The target is a bacterial MoaD/ThiS family protein.

Target sequence: MALKIEVEFSPVFQTAFQSSSVLIELDEDEGTVKGLLRRLSSESEGKITSLLFEEGSDSVLPGLMVMVNNRMFTGPALNEQVVHLRDEDRVSLLYFVSGG

Starting antibody Fv, numbered sequentially along each chain: VH: EVQLQQSGPELVQPGASVKISCKTSGYTFSDYFIHWVKQSHGKSLEWIGGIVPGFGYTSYKQSFKDKATLTVDKSSSTAYMELNSLTSEDSAVYYCATDDLDYWGQGTLVTVSA VL: DILLTQSPAILSVSPGERVSFSCRASQSRSNHLHWFQQRINGSPRLLIEYASELQSGIPSRFSGSGSGTDFTLTINSVESEDIADYYCQQDDRGTTTFGSGTKLEIK

Modelled complex:
């Protein structure tokens, strides 16, 4: 059964997708936040990979935040645990540098 | 174990400000959203907003954007909510909660009296 | 904004009775609805996530069902400790809405 995930982008990602949002269908076995990030990297033809992952790695960058419905997951949190997605989750990709 | 401990009750005059604290323990403070929720006497729960301490990222319900300000002190693992320009409509119990809404503070009663 | 309508406002039942709480969401979004309990003078307590997933430590007499816009919380056999207000809750991108609540009273 495919998961239908609506993804909203902060501006840094919008150029690669030429849209503020996209609908992604994931198989249940790729239905994790990291799985979604890998799919978005592939669908951008690699254009956003360096905004998502550390170079040469599947470690999520510390500046990335992924909001799933009303919950926020930082890059470090996504590297420490598997976060599963559910059908009709609403996801936002936020690229945020700590103020200071 | 995860714990959220809030500051004690406040009795304040109309037009004043109040700052409520929420001290956390038992998890990595900087990485997770902390929510704030209002409950007026005899009424439902109303989400105010939330903050991710490590990034200072905030999200607010539109009706609270001019009322509430969320901040953190990372060195003490404490979140704060300041309510300004208080009126009797702000009299309520205010809660902080973890990002999954599974752990809640004990609540802080704010009473705004004439 | 999401609107969550709970009915009835008050349920009065005898100990051991089966009781059901209704929640109607203004938007259809699969099983994205959650249930909370709040005892008098207590903080809200998460009971059920995603319509039917019982949280750890919650007694099995609690169950949830529904999808889309109509959701039900059920207590199979009410106990005195279940006296509380019950709220449904739904979220959207960084926001959260609670229902109006249903108070459970024991006769």
């Amino acid at each position: 059964m495919a998961l239908k995930i609506e993804v909203e982008f902060s501006p840094v990602f919008q150029t690669a997708f030429q849209s503020s949002s996209v609908l992604i269908e994931l198989d249940e076995d790729e239905g994790t936040v990291k799985g979604l990030l890998r799919r978005l990297s592939s669908e951008s033809e690699g254009k956003i990979t360096s905004l998502l992952f550390e170079e040469g790695s599947d470690s999520v960058l510390p500046g990335l935040m992924v909001m799933v419905n009303n919950r926020m997951f930082t890059g470090p949190a996504l590297n420490e645990q598997v976060v599963h997605l559910r059908d009709e989750d609403r996801v936002s990709l936020l690229y945020f540098v700590s103020g200071g | 174990e995860v714990q959220l401990q809030q500051s004690g009750p406040e009795l304040v005059q109309p037009g004043a400000s109040v700052k409520i604290s929420c001290k956390t323990s038992g998890y990595t403070f900087s990485d997770y959203f902390i929510h704030w929720v209002k409950q007026s006497h005899g009424k439902s729960l109303e989400w105010i907003g939330g903050i991710v301490p490590g990034f200072g990222y905030t999200s607010y319900k539109q009706s609270f954007k001019d009322k509430a300000t969320l901040t953190v002190d990372k060195s003490s693992s404490t979140a704060y909510m300041e309510l300004n320009s208080l009126t009797s409509e702000d009299s309520a119990v205010y809660y902080c909660a973890t990002d999954d809404l599974d752990y809640w503070g004990q609540g802080t009663l704010v009473t705004v009296s004439a | 904004d999401i609107l969550l309508t709970q009915s009835p406002a008050i349920l009065s039942v005898s100990p051991g009775e089966r009781v059901s709480f209704s929640c109607r969401a203004s938007q259809s979004r699969s099983n994205h609805l959650h249930w909370f309990q709040q005892r008098i003078n207590g903080s809200p307590r998460l009971l059920i996530e995603y319509a039917s997933e019982l949280q750890s430590g919650i007694p099995s007499r609690f169950s949830g069902s529904g999808s889309g816009t109509d959701f039900t919380l059920t207590i199979n056999s009410v106990e005195s400790e279940d006296i509380a207000d019950y709220y449904c809750q739904q979220d959207d991108r960084g926001t959260t809405t609670f229902g109006s609540g249903t108070k459970l009273e024991i006769k």

All structures and outcomes here are computed predictions, with nothing measured in a lab.

## Heavy F55Y/Y57W

In CDR-H2, heavy Phe55 rests against target Met65, Thr74 and Phe96, and heavy Tyr57 against target Met65, Met72, Leu94 and Phe96. What does F55Y/Y57W do?

The mutant is predicted to bind better and becomes the parent sequence. Tyr55 keeps the old contacts and adds a hydrogen bond to the target's Pro62 backbone, while Trp57 keeps all but Phe96. Large rings probably suit this hydrophobic patch, though either edit could supply the gain.

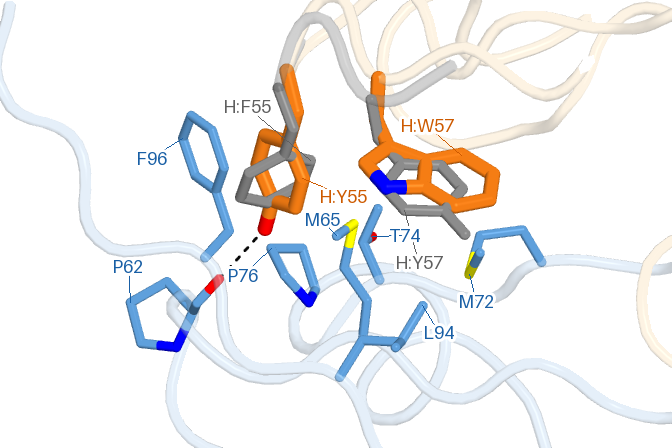
Heavy F55Y/Y57W near target Pro62, Met65, Met72 and Phe96, with old side chains gray, new ones orange and target residues blue. Dashes in these pictures mark polar contacts in a single prediction; only those that persist from model to model count as bonds in the text.

## Light E53F/G94E

Light Glu53 (CDR-L2) forms a salt bridge with target Arg86, and light Gly94 (CDR-L3) bonds backbone to backbone with target Asn69. How does E53F/G94E fare?

Predicted binding is greatly reduced, so the parent sequence stays. Phe53 finds no steady partner, and Glu94 only grazes target Met67 and Asn70. Losing the salt bridge and backbone bond plausibly explains the drop.

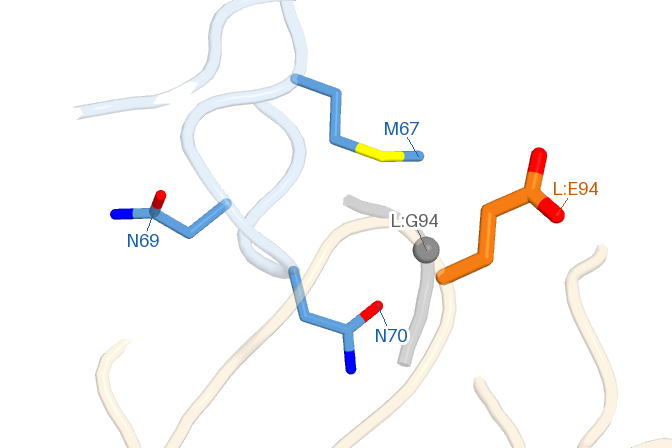
Light G94E near target Met67, Asn69 and Asn70.

## Light Q27H/R29T

In CDR-L1, light Gln27 hydrogen-bonds to target Arg90. Light Arg29 lies against that arginine, despite their shared charge, and hydrogen-bonds to target Asn69. What follows from Q27H/R29T?

It comes out far behind in the prediction and is dropped. The antibody cannot be placed reliably, leaving its new contacts unknown. Threonine may be too short to replace arginine here.

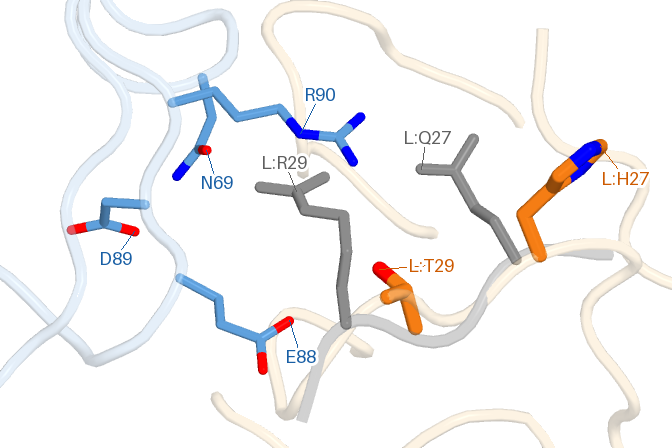
Light Q27H/R29T laid onto the parent sequence's pose, near target Asn69 and Arg90.

## Light H32L/R93Q

Light His32 (CDR-L1) touches target Asp89 and hydrogen-bonds to the Asp87 backbone. Light Arg93 (CDR-L3) forms salt bridges with target Glu6 and Glu8 and hydrogen bonds with Val91 and Ser92. What about H32L/R93Q?

The mutant is predicted to bind much worse, with an uncertain pose, and is discarded. Leucine's side chain cannot hydrogen-bond and glutamine lacks charge, so both probably suit this acidic surface poorly.

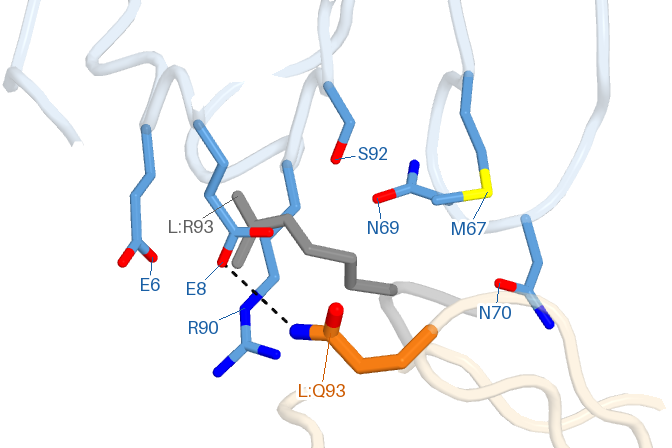
Light R93Q near target Glu6, Glu8 and Ser92.

## Light D92S/G94K

Light Asp92 (CDR-L3) forms a salt bridge with target Arg90, and light Gly94 bonds to the target's Asn69 backbone. How does D92S/G94K compare?

Predicted binding is sharply reduced, and neither edit is kept. No dependable pose emerges. Removing an acid and adding a base near target Arg90 may be unfavorable, as may lysine's bulk.

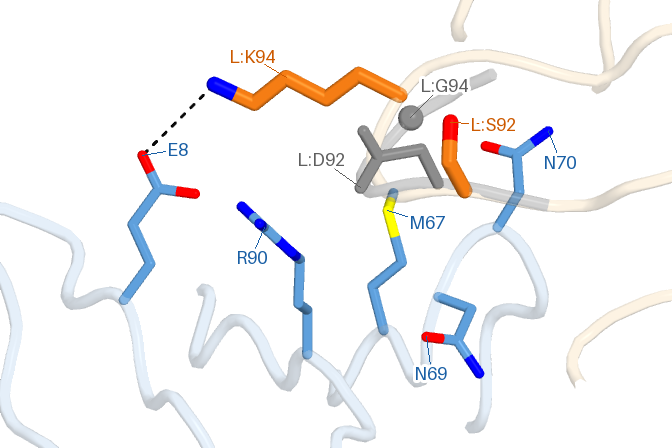
Light D92S/G94K near target Asn69, Asn70 and Arg90.

## Light S30N/D91V

Light Ser30 (CDR-L1) touches target Glu88, and light Asp91 (CDR-L3) touches target Asn70. What happens with S30N/D91V?

It falls far behind in the prediction and is set aside. Both contacts survive, and Val91 also reaches target Asn69, but light Gln27 loses its bond to target Arg90. Hydrophobic valine may be a poor neighbor for asparagines, though the contacts hardly explain so large a loss.

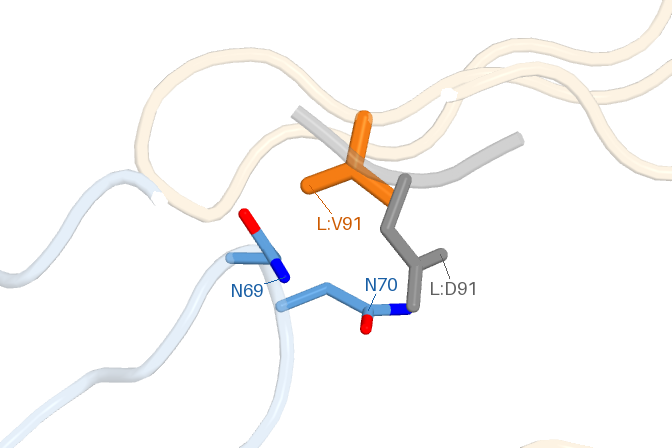
Light D91V near target Asn69 and Asn70.

## Heavy W57V, light D92N

Heavy Trp57 covers target Met65, Met72 and Leu94, while light Asp92 pairs with target Arg90. What do heavy W57V and light D92N do together?

The mutant is predicted to bind far worse and is dropped. Its placement is unreliable. Valine offers less hydrophobic surface and asparagine cannot form the salt bridge, so either could be responsible.

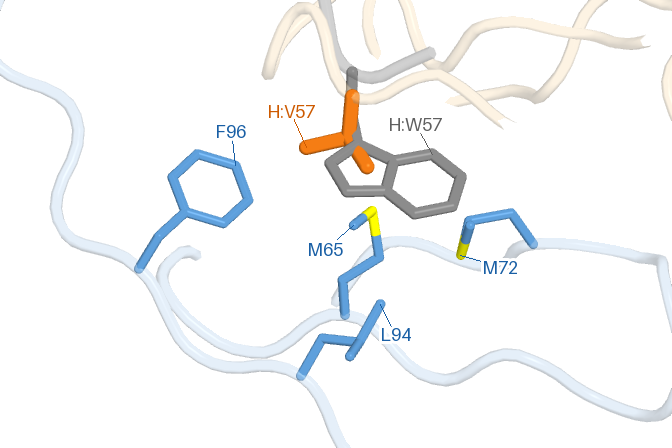
Heavy W57V near target Met65, Met72 and Leu94.

## Heavy D31S, light Y50V

Heavy Asp31 (CDR-H1) sits near the similarly charged target Glu80, and light Tyr50 (CDR-L2) leans against target Arg86. How do heavy D31S and light Y50V fare?

Predicted binding is greatly reduced, with no trustworthy pose, and the parent sequence stands. Any relief of charge repulsion may be outweighed by losing the ring against the arginine.

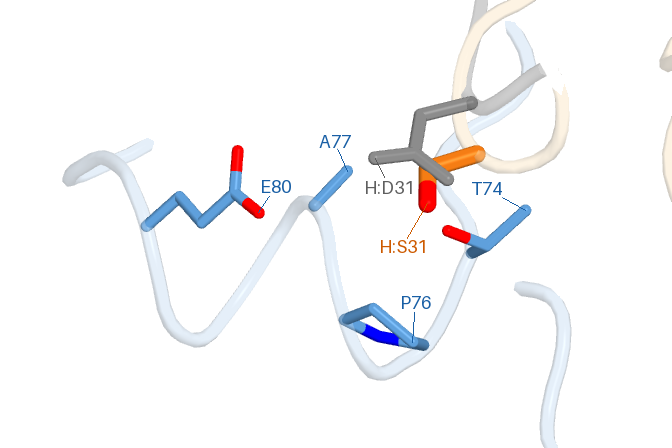
Heavy D31S near target Thr74, Ala77 and Glu80.

## Light R29K/S30H

Light Arg29 engages target Asn69 and Arg90, and light Ser30 touches target Glu88. What is the effect of R29K/S30H?

The mutant is predicted to bind worse and is not kept. His30 still meets Glu88, but Lys29 makes no lasting contact, and light Gln27 loses its bond to target Arg90. Arginine's broad hydrogen-bonding tip probably matters more than charge alone.

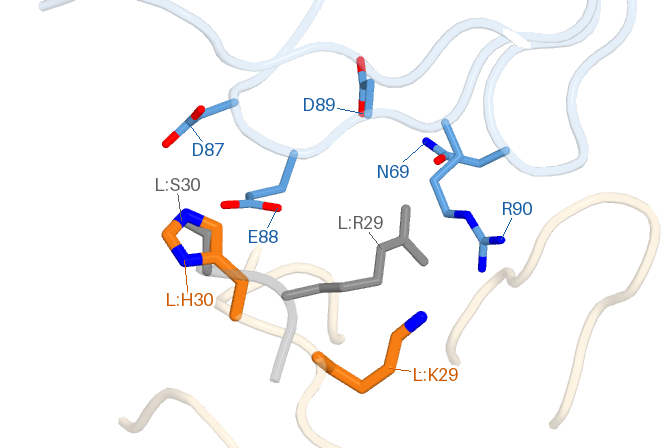
Light R29K/S30H near target Asn69, Glu88 and Arg90.

## Heavy T28R/Y55I

Heavy Thr28 (CDR-H1) only brushes target Glu80, whereas heavy Tyr55 contacts target Pro62, Met65, Thr74 and Phe96. Where does T28R/Y55I land?

It comes out behind in the prediction and is dropped. Arg28 gains a salt bridge with Glu80, but Ile55 loses Thr74 and the Pro62 hydrogen bond. The new bridge apparently cannot make up for the tyrosine.

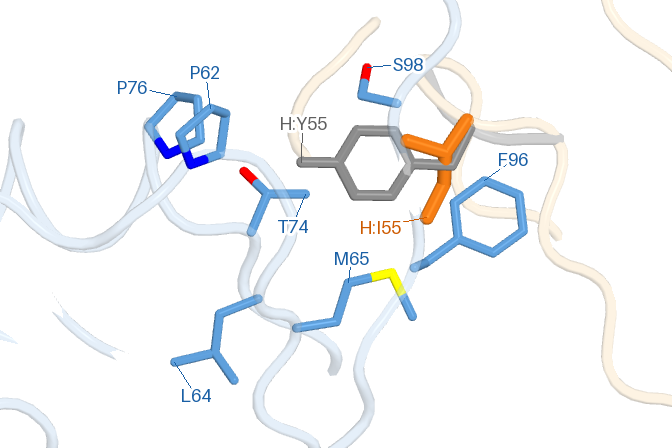
Heavy Y55I near target Pro62, Met65, Thr74 and Phe96.

## Heavy F33I/Y55R

Heavy Phe33 (CDR-H1) lies against target Met72, and heavy Tyr55 spans the hydrophobic patch to bond with target Pro62. What does F33I/Y55R bring?

Predicted binding is much reduced, so the parent sequence remains. Arg55 reproduces the tyrosine's contacts, and Ile33 touches target Arg71 and Met72, but heavy Trp47 and light Thr96 lose target Asn70. The rings may fit better, though the contacts give only a partial explanation.

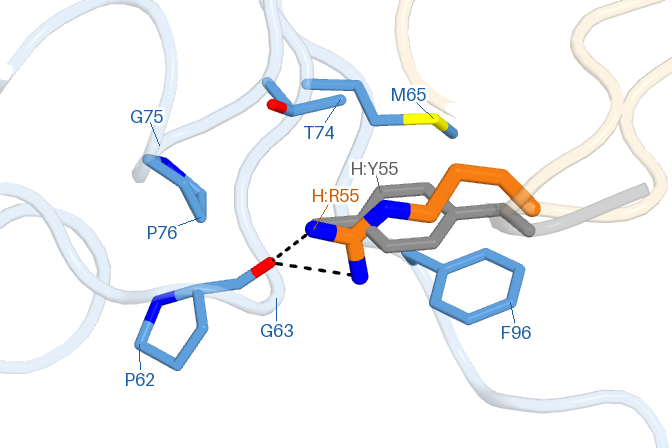
Heavy Y55R near target Pro62, Met65, Thr74 and Phe96.

## Heavy D99Q, light G94S

Heavy Asp99 (CDR-H3) forms a salt bridge with target Arg71, and light Gly94 bonds to the target's Asn69 backbone. What comes of heavy D99Q with light G94S?

Predicted binding is essentially unchanged, and the parent sequence is retained. Gln99 touches Arg71 and hydrogen-bonds to the target's Met72 backbone, while Ser94 makes a backbone bond with target Asn70 instead. Heavy Asp100 takes over the Arg71 bridge, so gains and losses seem to balance.

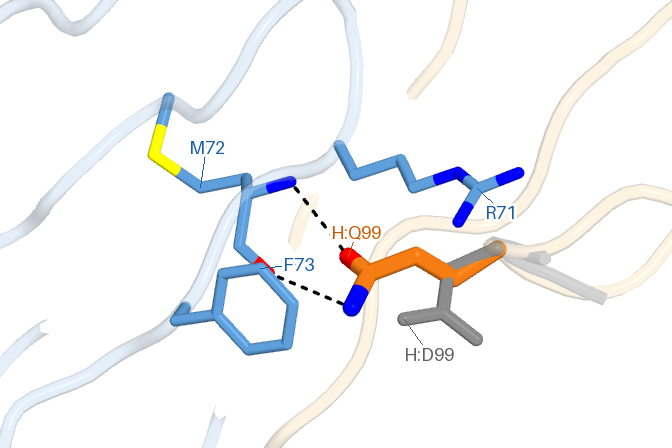
Heavy D99Q near target Arg71, Met72 and Phe73.

## Heavy D100N, light D92S

Heavy Asp100 (CDR-H3) just reaches target Arg71, and light Asp92 pairs with target Arg90. How do heavy D100N and light D92S perform?

The mutant trails far behind in the prediction, cannot be positioned confidently and is discarded. Every mutant lacking light Asp92 has dropped steeply, suggesting its charge matters, though each carries another edit.

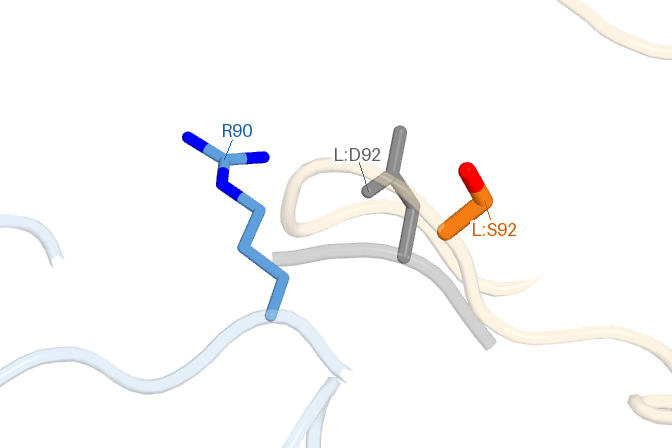
Light D92S near target Arg90.

## Light R93K/G94S

Light Arg93 links to target Glu6, Glu8, Val91 and Ser92, and light Gly94 to target Asn69. What happens under R93K/G94S?

It is predicted to bind much worse, with a doubtful pose, and is not adopted. Since G94S was tolerated alongside heavy D99Q, R93K is the likelier cause. Lysine keeps the charge but probably cannot reproduce arginine's hydrogen-bond network.

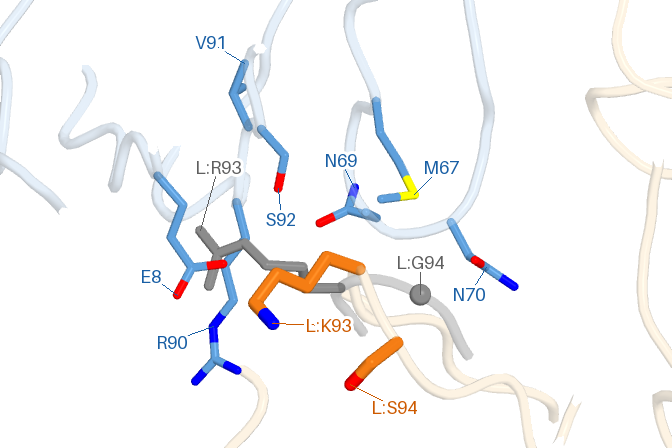
Light R93K/G94S near target Glu8, Asn69, Val91 and Ser92.

## Light S28D/R29K

Light Ser28 (CDR-L1) skims target Glu88, while light Arg29 meets target Asn69 and Arg90. How does S28D/R29K turn out?

Predicted binding is reduced, and both edits are dropped. Neither new residue holds a steady contact, and light Gln27 again loses its bond to target Arg90. This repeats the earlier R29K pattern, and Glu88 may also repel the added aspartate.

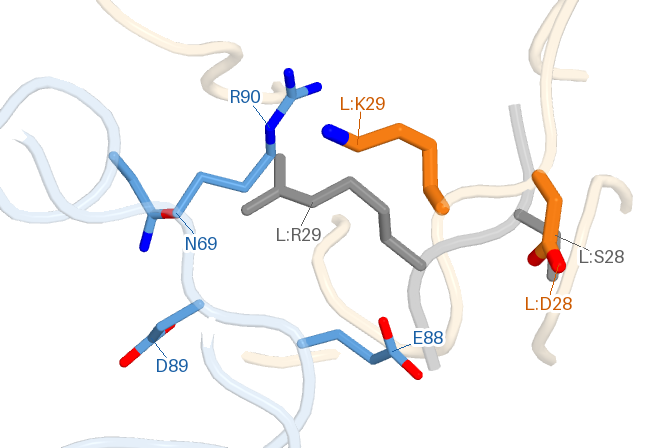
Light S28D/R29K near target Asn69, Glu88 and Arg90.

## Heavy S30T/D99N

Heavy Ser30 (CDR-H1) has no stable target contact, and heavy Asp99 pairs with target Arg71. What does S30T/D99N do?

The mutant comes out far ahead in the prediction and becomes the parent sequence. Asn99 touches Arg71 and hydrogen-bonds to the target's Met72 backbone. Thr30 grazes target Thr74, with which heavy Asp31 now forms hydrogen bonds. Gln99 made the same Met72 bond without a net gain, so asparagine's shorter reach or the closer CDR-H1 fit may be the difference.

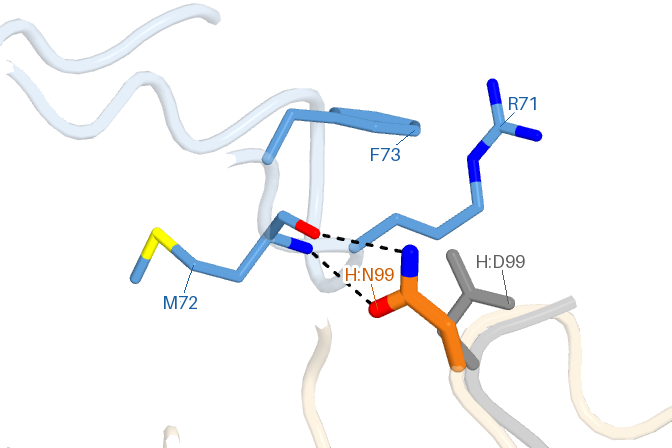
Heavy D99N near target Arg71, Met72 and Phe73.

## Heavy Y55V, light R29A

Heavy Tyr55 contacts target Pro62, Met65, Thr74 and Phe96, and light Arg29 contacts target Asn69, Glu88 and Arg90. How do heavy Y55V and light R29A fare?

Predicted binding is greatly reduced, and the parent sequence stays. Val55 keeps only Met65 and Phe96, while Ala29 has no steady partner, although light Ser30 gains a hydrogen bond to Glu88. Both replacements seem too short to reach the old hydrogen-bond partners.

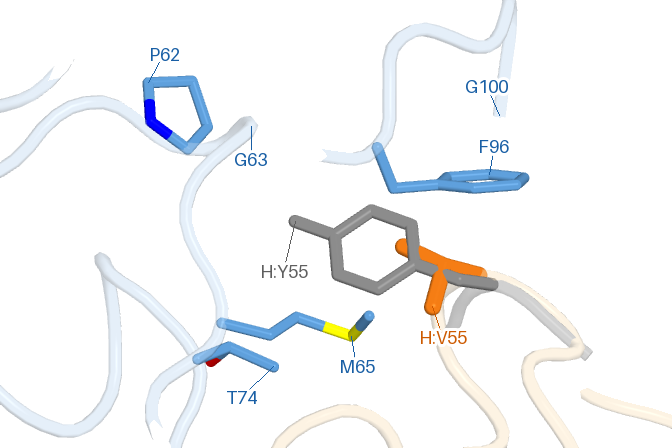
Heavy Y55V near target Pro62, Met65, Thr74 and Phe96.

## What the target wants

The best design carries heavy S30T/F55Y/Y57W/D99N and is predicted to bind far better than the start.

Final sequence: VH: EVQLQQSGPELVQPGASVKISCKTSGYTFTDYFIHWVKQSHGKSLEWIGGIVPGYGWTSYKQSFKDKATLTVDKSSSTAYMELNSLTSEDSAVYYCATNDLDYWGQGTLVTVSA VL: DILLTQSPAILSVSPGERVSFSCRASQSRSNHLHWFQQRINGSPRLLIEYASELQSGIPSRFSGSGSGTDFTLTINSVESEDIADYYCQQDDRGTTTFGSGTKLEIK

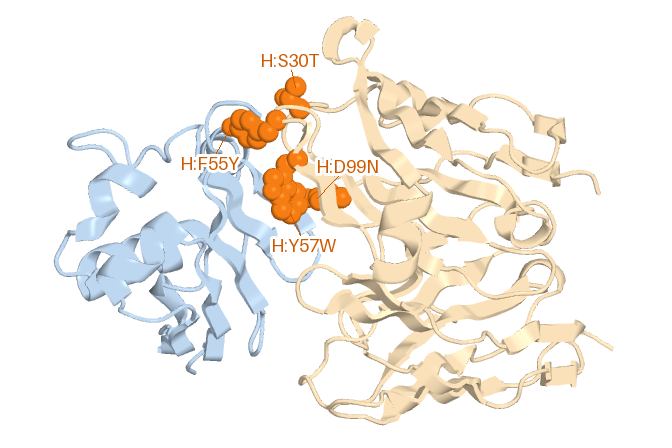
The whole final complex, with the target pale blue, the binder pale orange and the changed side chains as orange spheres.

On the heavy chain, the predictions favor aromatic rings at Phe33, Tyr55 and Trp57 over the hydrophobic patch around target Met65 and Met72. They also favor Thr30 together with Asn99, a combination in which Asp31 bonds to target Thr74 and Asp100 pairs with target Arg71.

On the light chain, they favor the original polar network: Arg93 for target Glu6 and Glu8, Asp92 for target Arg90, Arg29 and Gly94 for target Asn69, His32 for target Asp87, and Tyr50 and Glu53 for target Arg86.

Because edits came in pairs, these individual roles remain inferences. The predictions argue against trading the rings for smaller aliphatic side chains, swapping either light-chain arginine for lysine, neutralizing light Asp92, or putting a long charged side chain at light position 94.